# Mutational series of a minibinder against a DUF469 family protein

The target is a DUF469 family protein from Pseudomonadota.

Target sequence: MLIHTPSRKRIRRLNVRQRKKLRVGEFRESCFEVKIRFKQPLTELNYGTWWGAVVDLIEANHLLICGIGGQLPLIETNGIVSAADRKSPTEEDRLAVLAGLQGLTEVASVQVGDFVCAWYGPFDI

Starting binder sequence: QTLIEEFKSRILRQKEVLSEDKFVRAADSGFEILDYFESHGLISKEEAEEMEDLVDENLDEVLQ

Folding the sequences together gives this model.
């Protein structure tokens, strides 16, 4: 038995896994990976501001992003970008994300990956 | 805006615009980023628990 009762978050994670199992046929959906390098490592002082700017940019383009974490201080990170609606992202979306991320003050460089399966990748850039 | 306000806004927008399946994935990523924020001292334990409850409530509404 755990030392403490499992949280609602842990219970919800189990349900999310069960629903993912039920949606095996969603491999038609595509996404692309981004790799972001910073001019200076992000710290506890500025990570949150940068994260907020990224999320605003991504959502303004009707997209989603996950990832973009890692050990602080953070010099490099990866994210996975997918479409907010049921459609896959387009080449125009990929170019807009690249330009938007490159425009953020903290960012030194951005790589964008090819379109891949949103569920299975590969996520290797 | 604070990190918590940005997170809350993100979850509420995602619930509004995403399909059920995509919101479930977004919610899972939300739990992961909250753990990340808390573990690095970007938010307090109390703030993390409040946002976890927010995500749970909105996930419950979608899954019903």
């Amino acid at each position: 038995m755990l030392i403490h009762t499992p949280s609602r978050k842990r219970i919800r994670r189990l349900n999310v896994r069960q629903r993912k199992k039920l949606r095996v046929g969603e491999f038609r959906e595509s996404c692309f990976e981004v790799k972001i390098r910073f001019k200076q490592p992000l710290t506890e002082l500025n990570y949150g501001t940068w994260w907020g700017a990224v999320v605003d940019l991504i959502e303004a383009n009707h997209l989603l992003i996950c990832g973009i974490g890692g050990q602080l201080p953070l010099i490099e990170t990866n994210g996975i970008v997918s479409a907010a609606d049921r459609k896959s992202p387009t080449e125009e979306d990929r170019l807009a994300v690249l330009a938007g991320l490159q425009g953020l003050t903290e960012v030194a460089s951005v790589q964008v990956g090819d379109f891949v399966c949103a569920w299975y990748g590969p996520f290797d850039i | 805006q604070t990190l918590i306000e940005e997170f809350k806004s993100r979850i509420l927008r995602q619930k509004e615009v995403l399909s059920e399946d995509k919101f479930v994935r977004a919610a899972d990523s939300g739990f992961e980023i909250l753990d990340y924020f808390e573990s690095h001292g970007l938010i307090s334990k109390e703030e993390a628990e409040e946002m976890e409850d927010l995500v749970d409530e909105n996930l419950d509404e979608v899954l019903q």

All structures and binding outcomes described here are computed, and none has been measured.

(1) V17T+I33D alters binder Val17 in helix 1, which has no stable target contact, and Ile33 in helix 2, which rests on target Trp51. Predicted affinity rises over the start, and this mutant becomes the incumbent, the design on which further mutations are made and judged. The binder shifts, with Thr17 still making no lasting contact and Asp33 grazing target Trp51 and Gly67. Neither mutation can be credited separately.

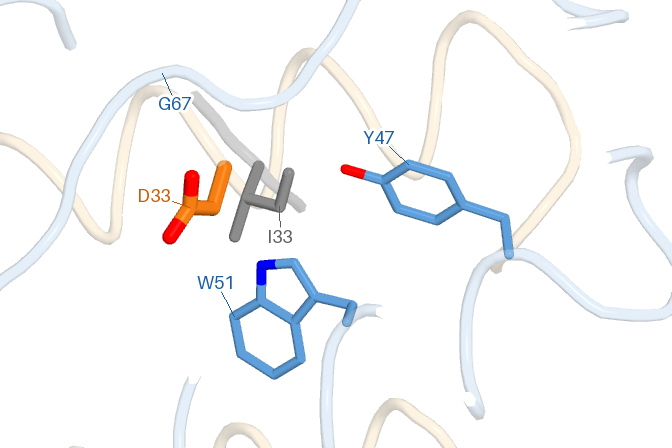
I33D, with the old side chain in gray, the new one in orange and target Tyr47, Trp51 and Gly67 in blue. The close-ups each come from a single predicted structure, whose polar contacts are dashed; the text follows the consensus of the predictions, so the two can differ.

(2) F7N replaces a helix 1 phenylalanine that lies against target Trp51. Predicted binding is greatly reduced. Asn7 still meets the tryptophan, but binder Arg10 loses its salt bridge to target Glu59. A small polar amide is probably a poor substitute for a phenyl ring against the broad indole surface.

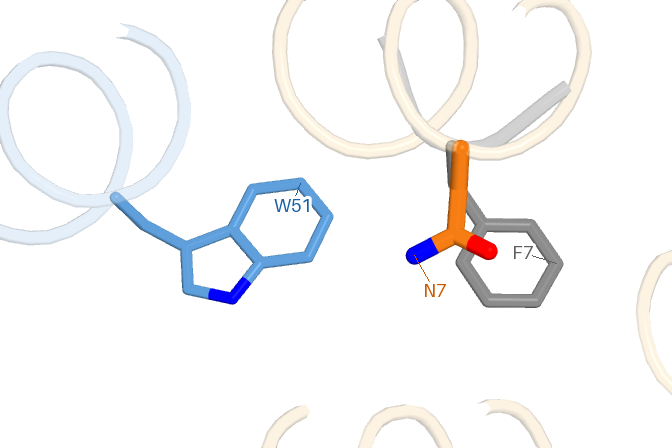
F7N beside target Trp51.

(3) F31D puts a carboxylate in place of a helix 2 ring that contacts target Arg13. The mutation is predicted to be damaging. The binder repositions, and Asp31 only brushes target Lys9. Negative charge near these basic residues apparently cannot replace the lost packing.

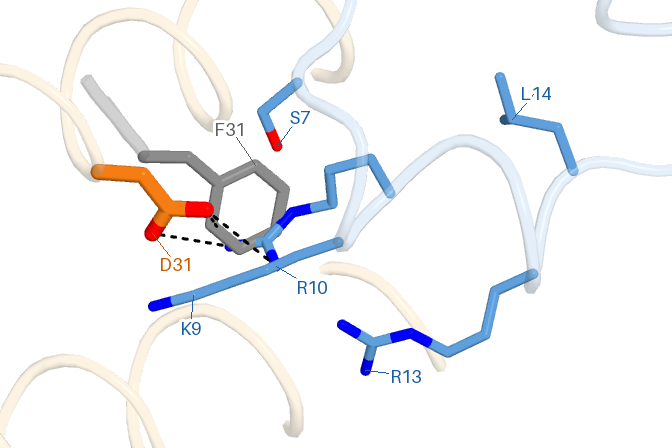
F31D with target Lys9, Arg10 and Arg13.

(4) F31W enlarges the same binder ring, which sits on target Arg13. Predicted affinity falls. Trp31 reaches target Val16 as well as Arg13, but the pose changes and binder Lys22 stops packing against target Asp85. The site may fit phenylalanine closely enough that extra bulk disturbs contacts elsewhere.

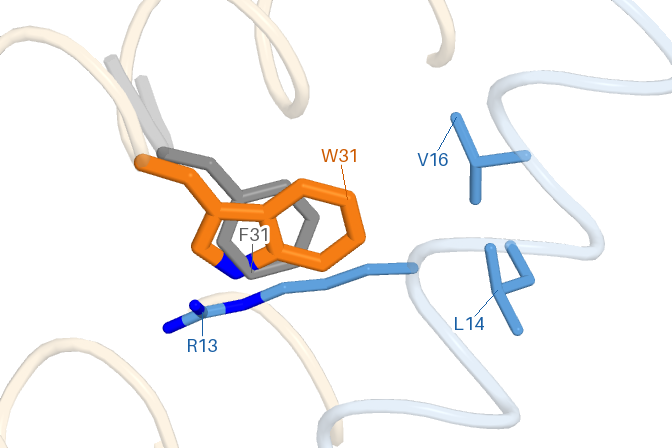
F31W with target Arg13, Leu14 and Val16.

(5) Y36G removes a helix 2 side chain that covers target Tyr47, Gly69 and Gly70 and hydrogen-bonds to the Gly70 backbone. A steep fall in predicted affinity follows. The binder cannot be placed reliably, so no new contacts can be assigned. Glycine offers the target loop no side chain and may also loosen the binder helix.

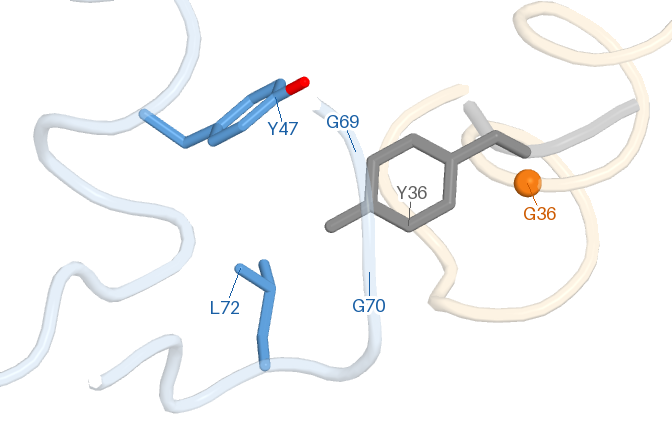
Y36G with target Tyr47, Gly69 and Gly70.

(6) R25V changes a helix 2 arginine that touches target Leu22 and forms a salt bridge with target Glu29. Predicted binding is reduced. Val25 makes only glancing contact with target Glu26, and binder Arg10 no longer pairs with target Glu59. The loss of these charge pairs is a likely cause.

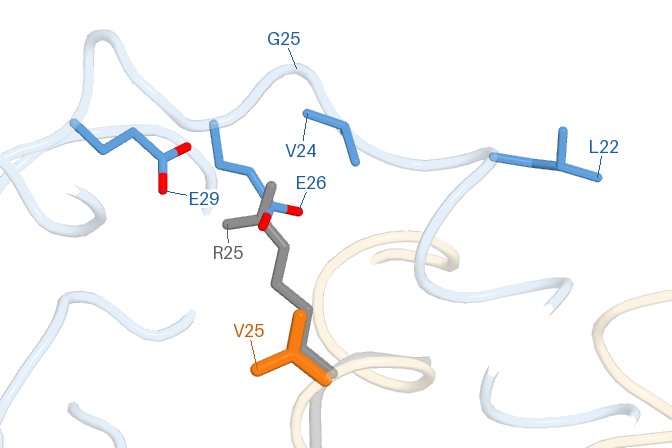
R25V with target Leu22, Glu26 and Glu29.

(7) Y36V+L42K replaces binder Tyr36, which contacts target Tyr47, Gly69 and Gly70, and binder Leu42, which lies in the loop after helix 2 against target Glu44, Tyr47 and Leu72. The pair is predicted to be severely damaging. No dependable binding mode emerges. Valine suits helices poorly and lysine brings charge to a largely nonpolar contact, so either could contribute.

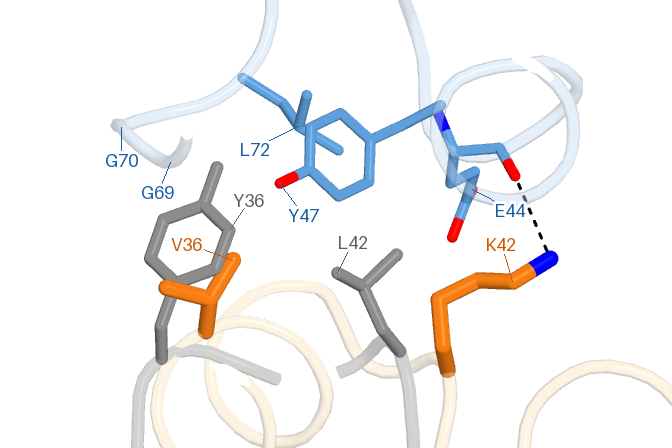
Y36V+L42K with target Glu44, Tyr47, Gly70 and Leu72.

(8) Q14Y+L18F changes binder Gln14 in helix 1, which skims target Glu59 and Leu64, and binder Leu18 in the following loop, which nestles against target Leu64 and Ala84. Predicted affinity falls sharply. In a shifted pose, Tyr14 presses on target Glu59 and Leu64, while Phe18 keeps only Ala84. Binder Arg10 and Lys22 lose their links to target Glu59 and Asp85, respectively, suggesting that the added bulk displaces polar contacts.

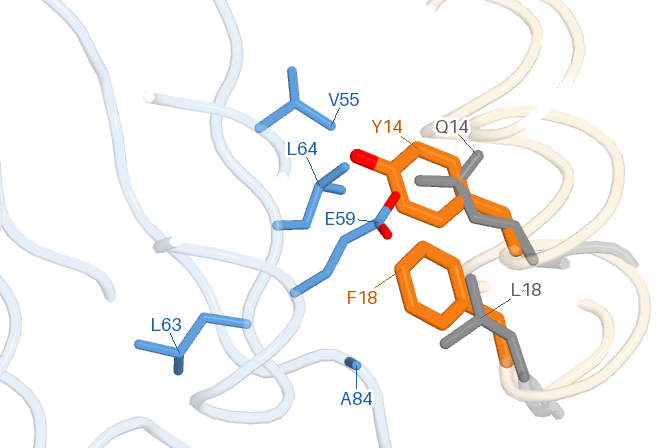
Q14Y+L18F with target Glu59, Leu64 and Ala84.

(9) L18W mutates only the loop leucine that contacts target Leu64 and Ala84. Predicted binding is much reduced. Trp18 retains both partners and binder Gln14 gains a hydrogen bond to target Glu59, yet the binder moves. A large ring here probably cannot sit as leucine does.

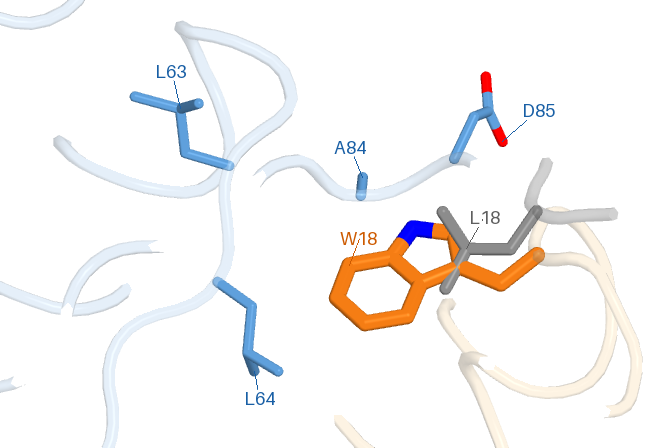
L18W with target Leu64 and Ala84.

(10) L42F introduces a ring where the binder leucine meets target Glu44, Tyr47 and Leu72. It is predicted to be highly damaging. Phe42 keeps those neighbours, but binder Arg10 parts from target Glu59 and binder Lys22 from target Asp85. These distant losses suggest that shape, beyond hydrophobicity, governs how this loop seats the binder.

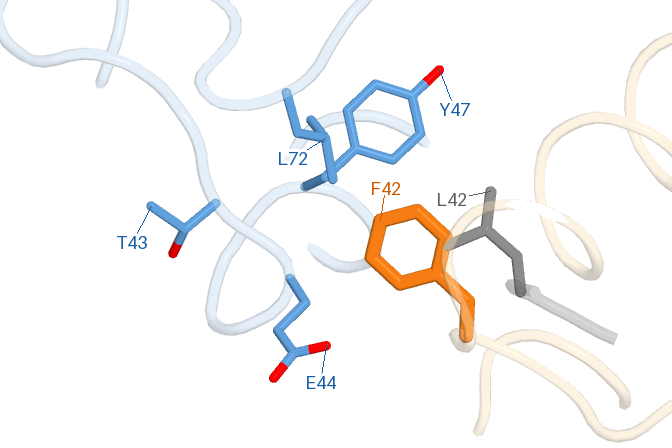
L42F with target Glu44, Tyr47 and Leu72.

(11) L42K, on its own, places a charge at the same binder contact with target Glu44, Tyr47 and Leu72. Predicted affinity falls far below that of the incumbent. The bound arrangement is too uncertain to interpret. Any attraction to the glutamate seems insufficient to replace leucine's nonpolar fit, and this mutation alone could account for mutant 7.

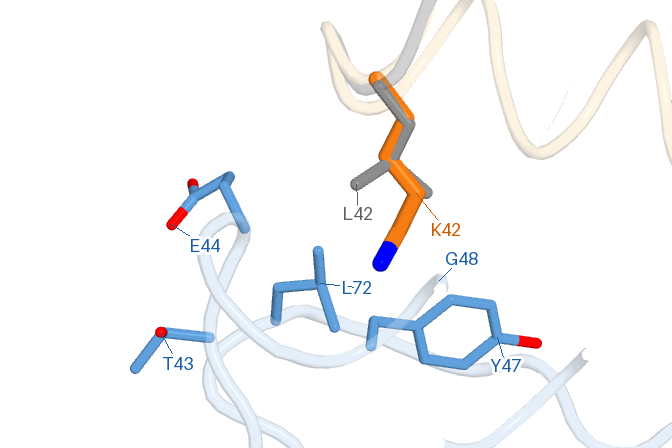
L42K laid onto the incumbent's pose, with target Glu44, Tyr47 and Leu72.

(12) H40N exchanges a histidine near the end of helix 2 that leans on target Leu72. Predicted binding is greatly improved, and the mutant becomes the incumbent. Asn40 hydrogen-bonds to target Gln71 and to the backbone of Gly70 and Leu72, while packing against Gln71 and Leu72. Its compact amide, both donor and acceptor, probably matches the exposed peptide groups of this loop. Elsewhere, binder Ser19 gains a backbone hydrogen bond with target Ala84, and binder Tyr36 gives up its contact with target Tyr47 and its hydrogen bond to Gly70.

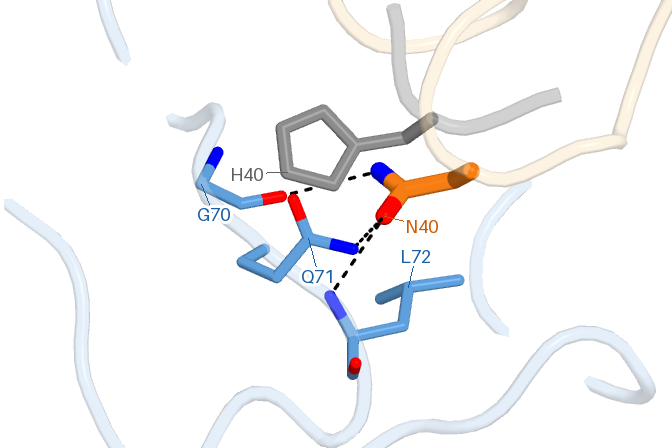
H40N with target Gly70, Gln71 and Leu72.

(13) E6F+Y36P alters binder Glu6 in helix 1, in marginal contact with target Gly48, Trp51 and Gly52, and binder Tyr36, which now lies on target Gly69 and Gly70. The combination is predicted to be very damaging. No credible complex is obtained. Proline plausibly disrupts helix 2, although its effect is not separated from that of Phe6.

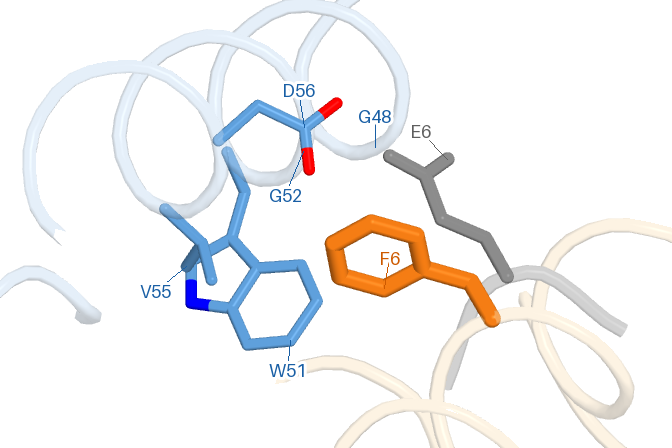
E6F with target Gly48, Trp51 and Gly52.

(14) R13H shortens a helix 1 residue that forms a salt bridge with target Glu59. Predicted affinity falls steeply. His13 has no persistent partner, and binder Ser19 and Asp21 lose their bonds to target Ala84 and Arg86, respectively. Histidine, mostly neutral, probably lacks the charge and reach to hold the glutamate.

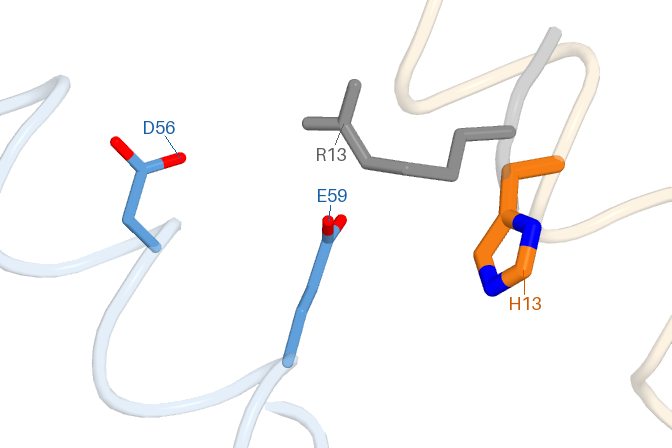
R13H with target Asp56 and Glu59.

(15) Y36N substitutes a small amide for the binder ring lying over target Gly69 and Gly70. The mutation is predicted to be advantageous and joins the incumbent. Asn36 touches only Gly70, while binder Leu42 and Leu63 lose contacts with target Leu72 and Arg17, respectively. The contacts do not explain the gain, but the ring appears dispensable, at least with binder Asn40 present.

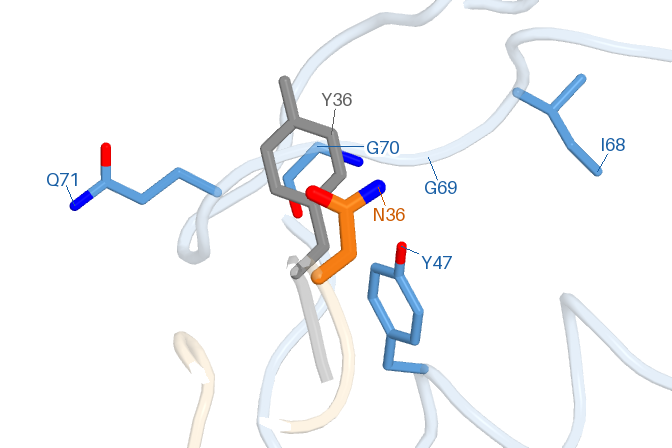
Y36N with target Tyr47, Gly69 and Gly70.

(16) E32K+E49R reverses the charges of binder Glu32 in helix 2, which just reaches target Gly67, and binder Glu49 in helix 3, which has no regular target partner. Predicted binding is reduced. Neither new side chain engages the target steadily. The pose shifts, giving binder Asn36 hydrogen bonds to target Tyr47 and Gly70 but costing binder Ser19 and Lys22 theirs to target Ala84 and Asp85. The altered net charge may be responsible.

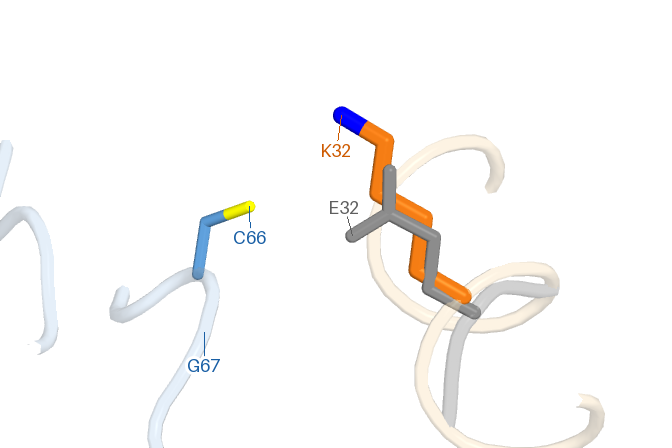
E32K with target Cys66 and Gly67.

(17) L63D changes a leucine at the end of helix 3 that has no consistent target contact in the incumbent. Predicted affinity falls. Asp63 has none either, so the contacts leave this result unexplained.

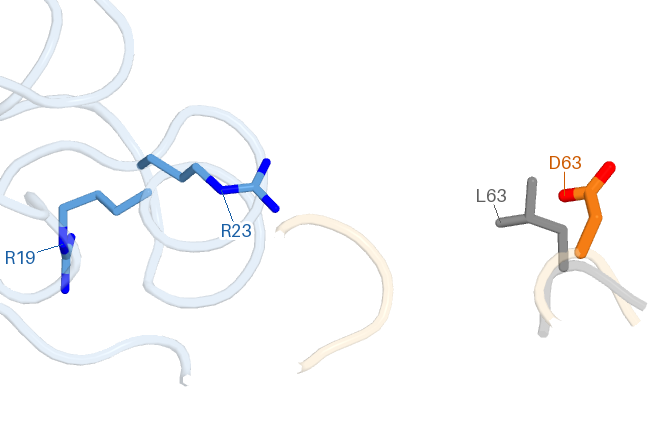
L63D with target Arg19 and Arg23.

(18) S19T+L42P alters both binder loops: Ser19 shares a backbone hydrogen bond with target Ala84 and touches Asp85, while Leu42 rests on target Glu44 and Tyr47. Predicted binding is severely reduced. The mutant has no well-defined position on the target. Branched threonine or rigid proline could distort its loop, and their effects cannot be told apart.

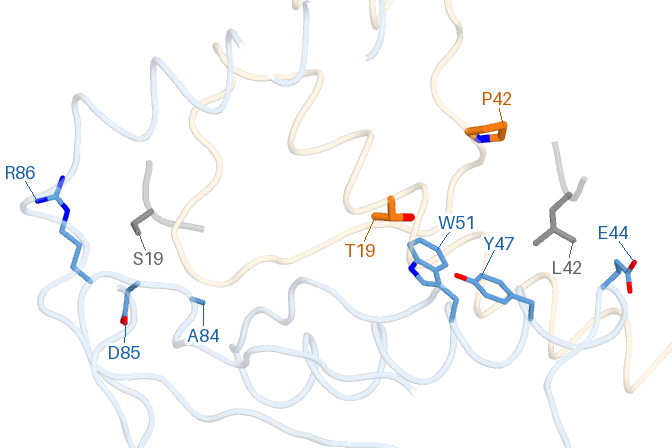
S19T+L42P laid onto the incumbent's pose, with target Glu44, Tyr47, Ala84 and Asp85.

The best design of the series is mutant 15, which carries V17T+I33D+Y36N+H40N. Its predicted binding is greatly improved over the start, and its interface is modelled with confidence.

Final binder sequence: QTLIEEFKSRILRQKETLSEDKFVRAADSGFEDLDNFESNGLISKEEAEEMEDLVDENLDEVLQ

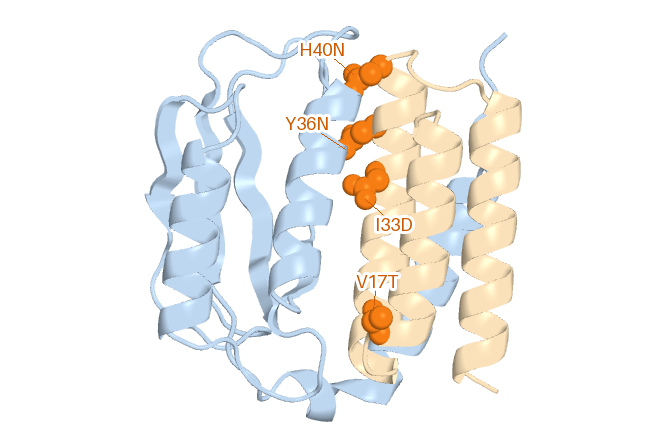
The final complex, with the target in pale blue, the binder in pale orange and side chains that differ from the start as orange spheres.

The predictions favor a binder with closely fitted nonpolar side chains: Phe7 on target Trp51, Leu18 on target Leu64 and Ala84, Phe31 on target Arg13, and Leu42 on target Glu44 and Tyr47. Binder Leu3 and Phe37 also cover target Trp51, although neither is varied. Along the target loop from Gly70 to Leu72, small amides are preferred, above all binder Asn40, which bonds to the backbone, and with it Asn36.

The predictions also favor long, positive side chains facing the target's acids. Arginine is preferred to the alternatives tried at binder position 13, opposite target Glu59, and at position 25. Binder Arg10 pairs with target Asp56 and Glu59, while binder Lys22 holds target Glu29 and the backbone of Ala83 and Asp85. Changes to avoid on the binder are aromatic rings at 18 or 42, lysine at 42, small polar residues at 7 or 31, tryptophan at 31, glycine at 36 and aspartate at 63. Proline at 36 or 42 and charge reversal at 32 and 49 also look unfavorable, though only on the evidence of combined mutations.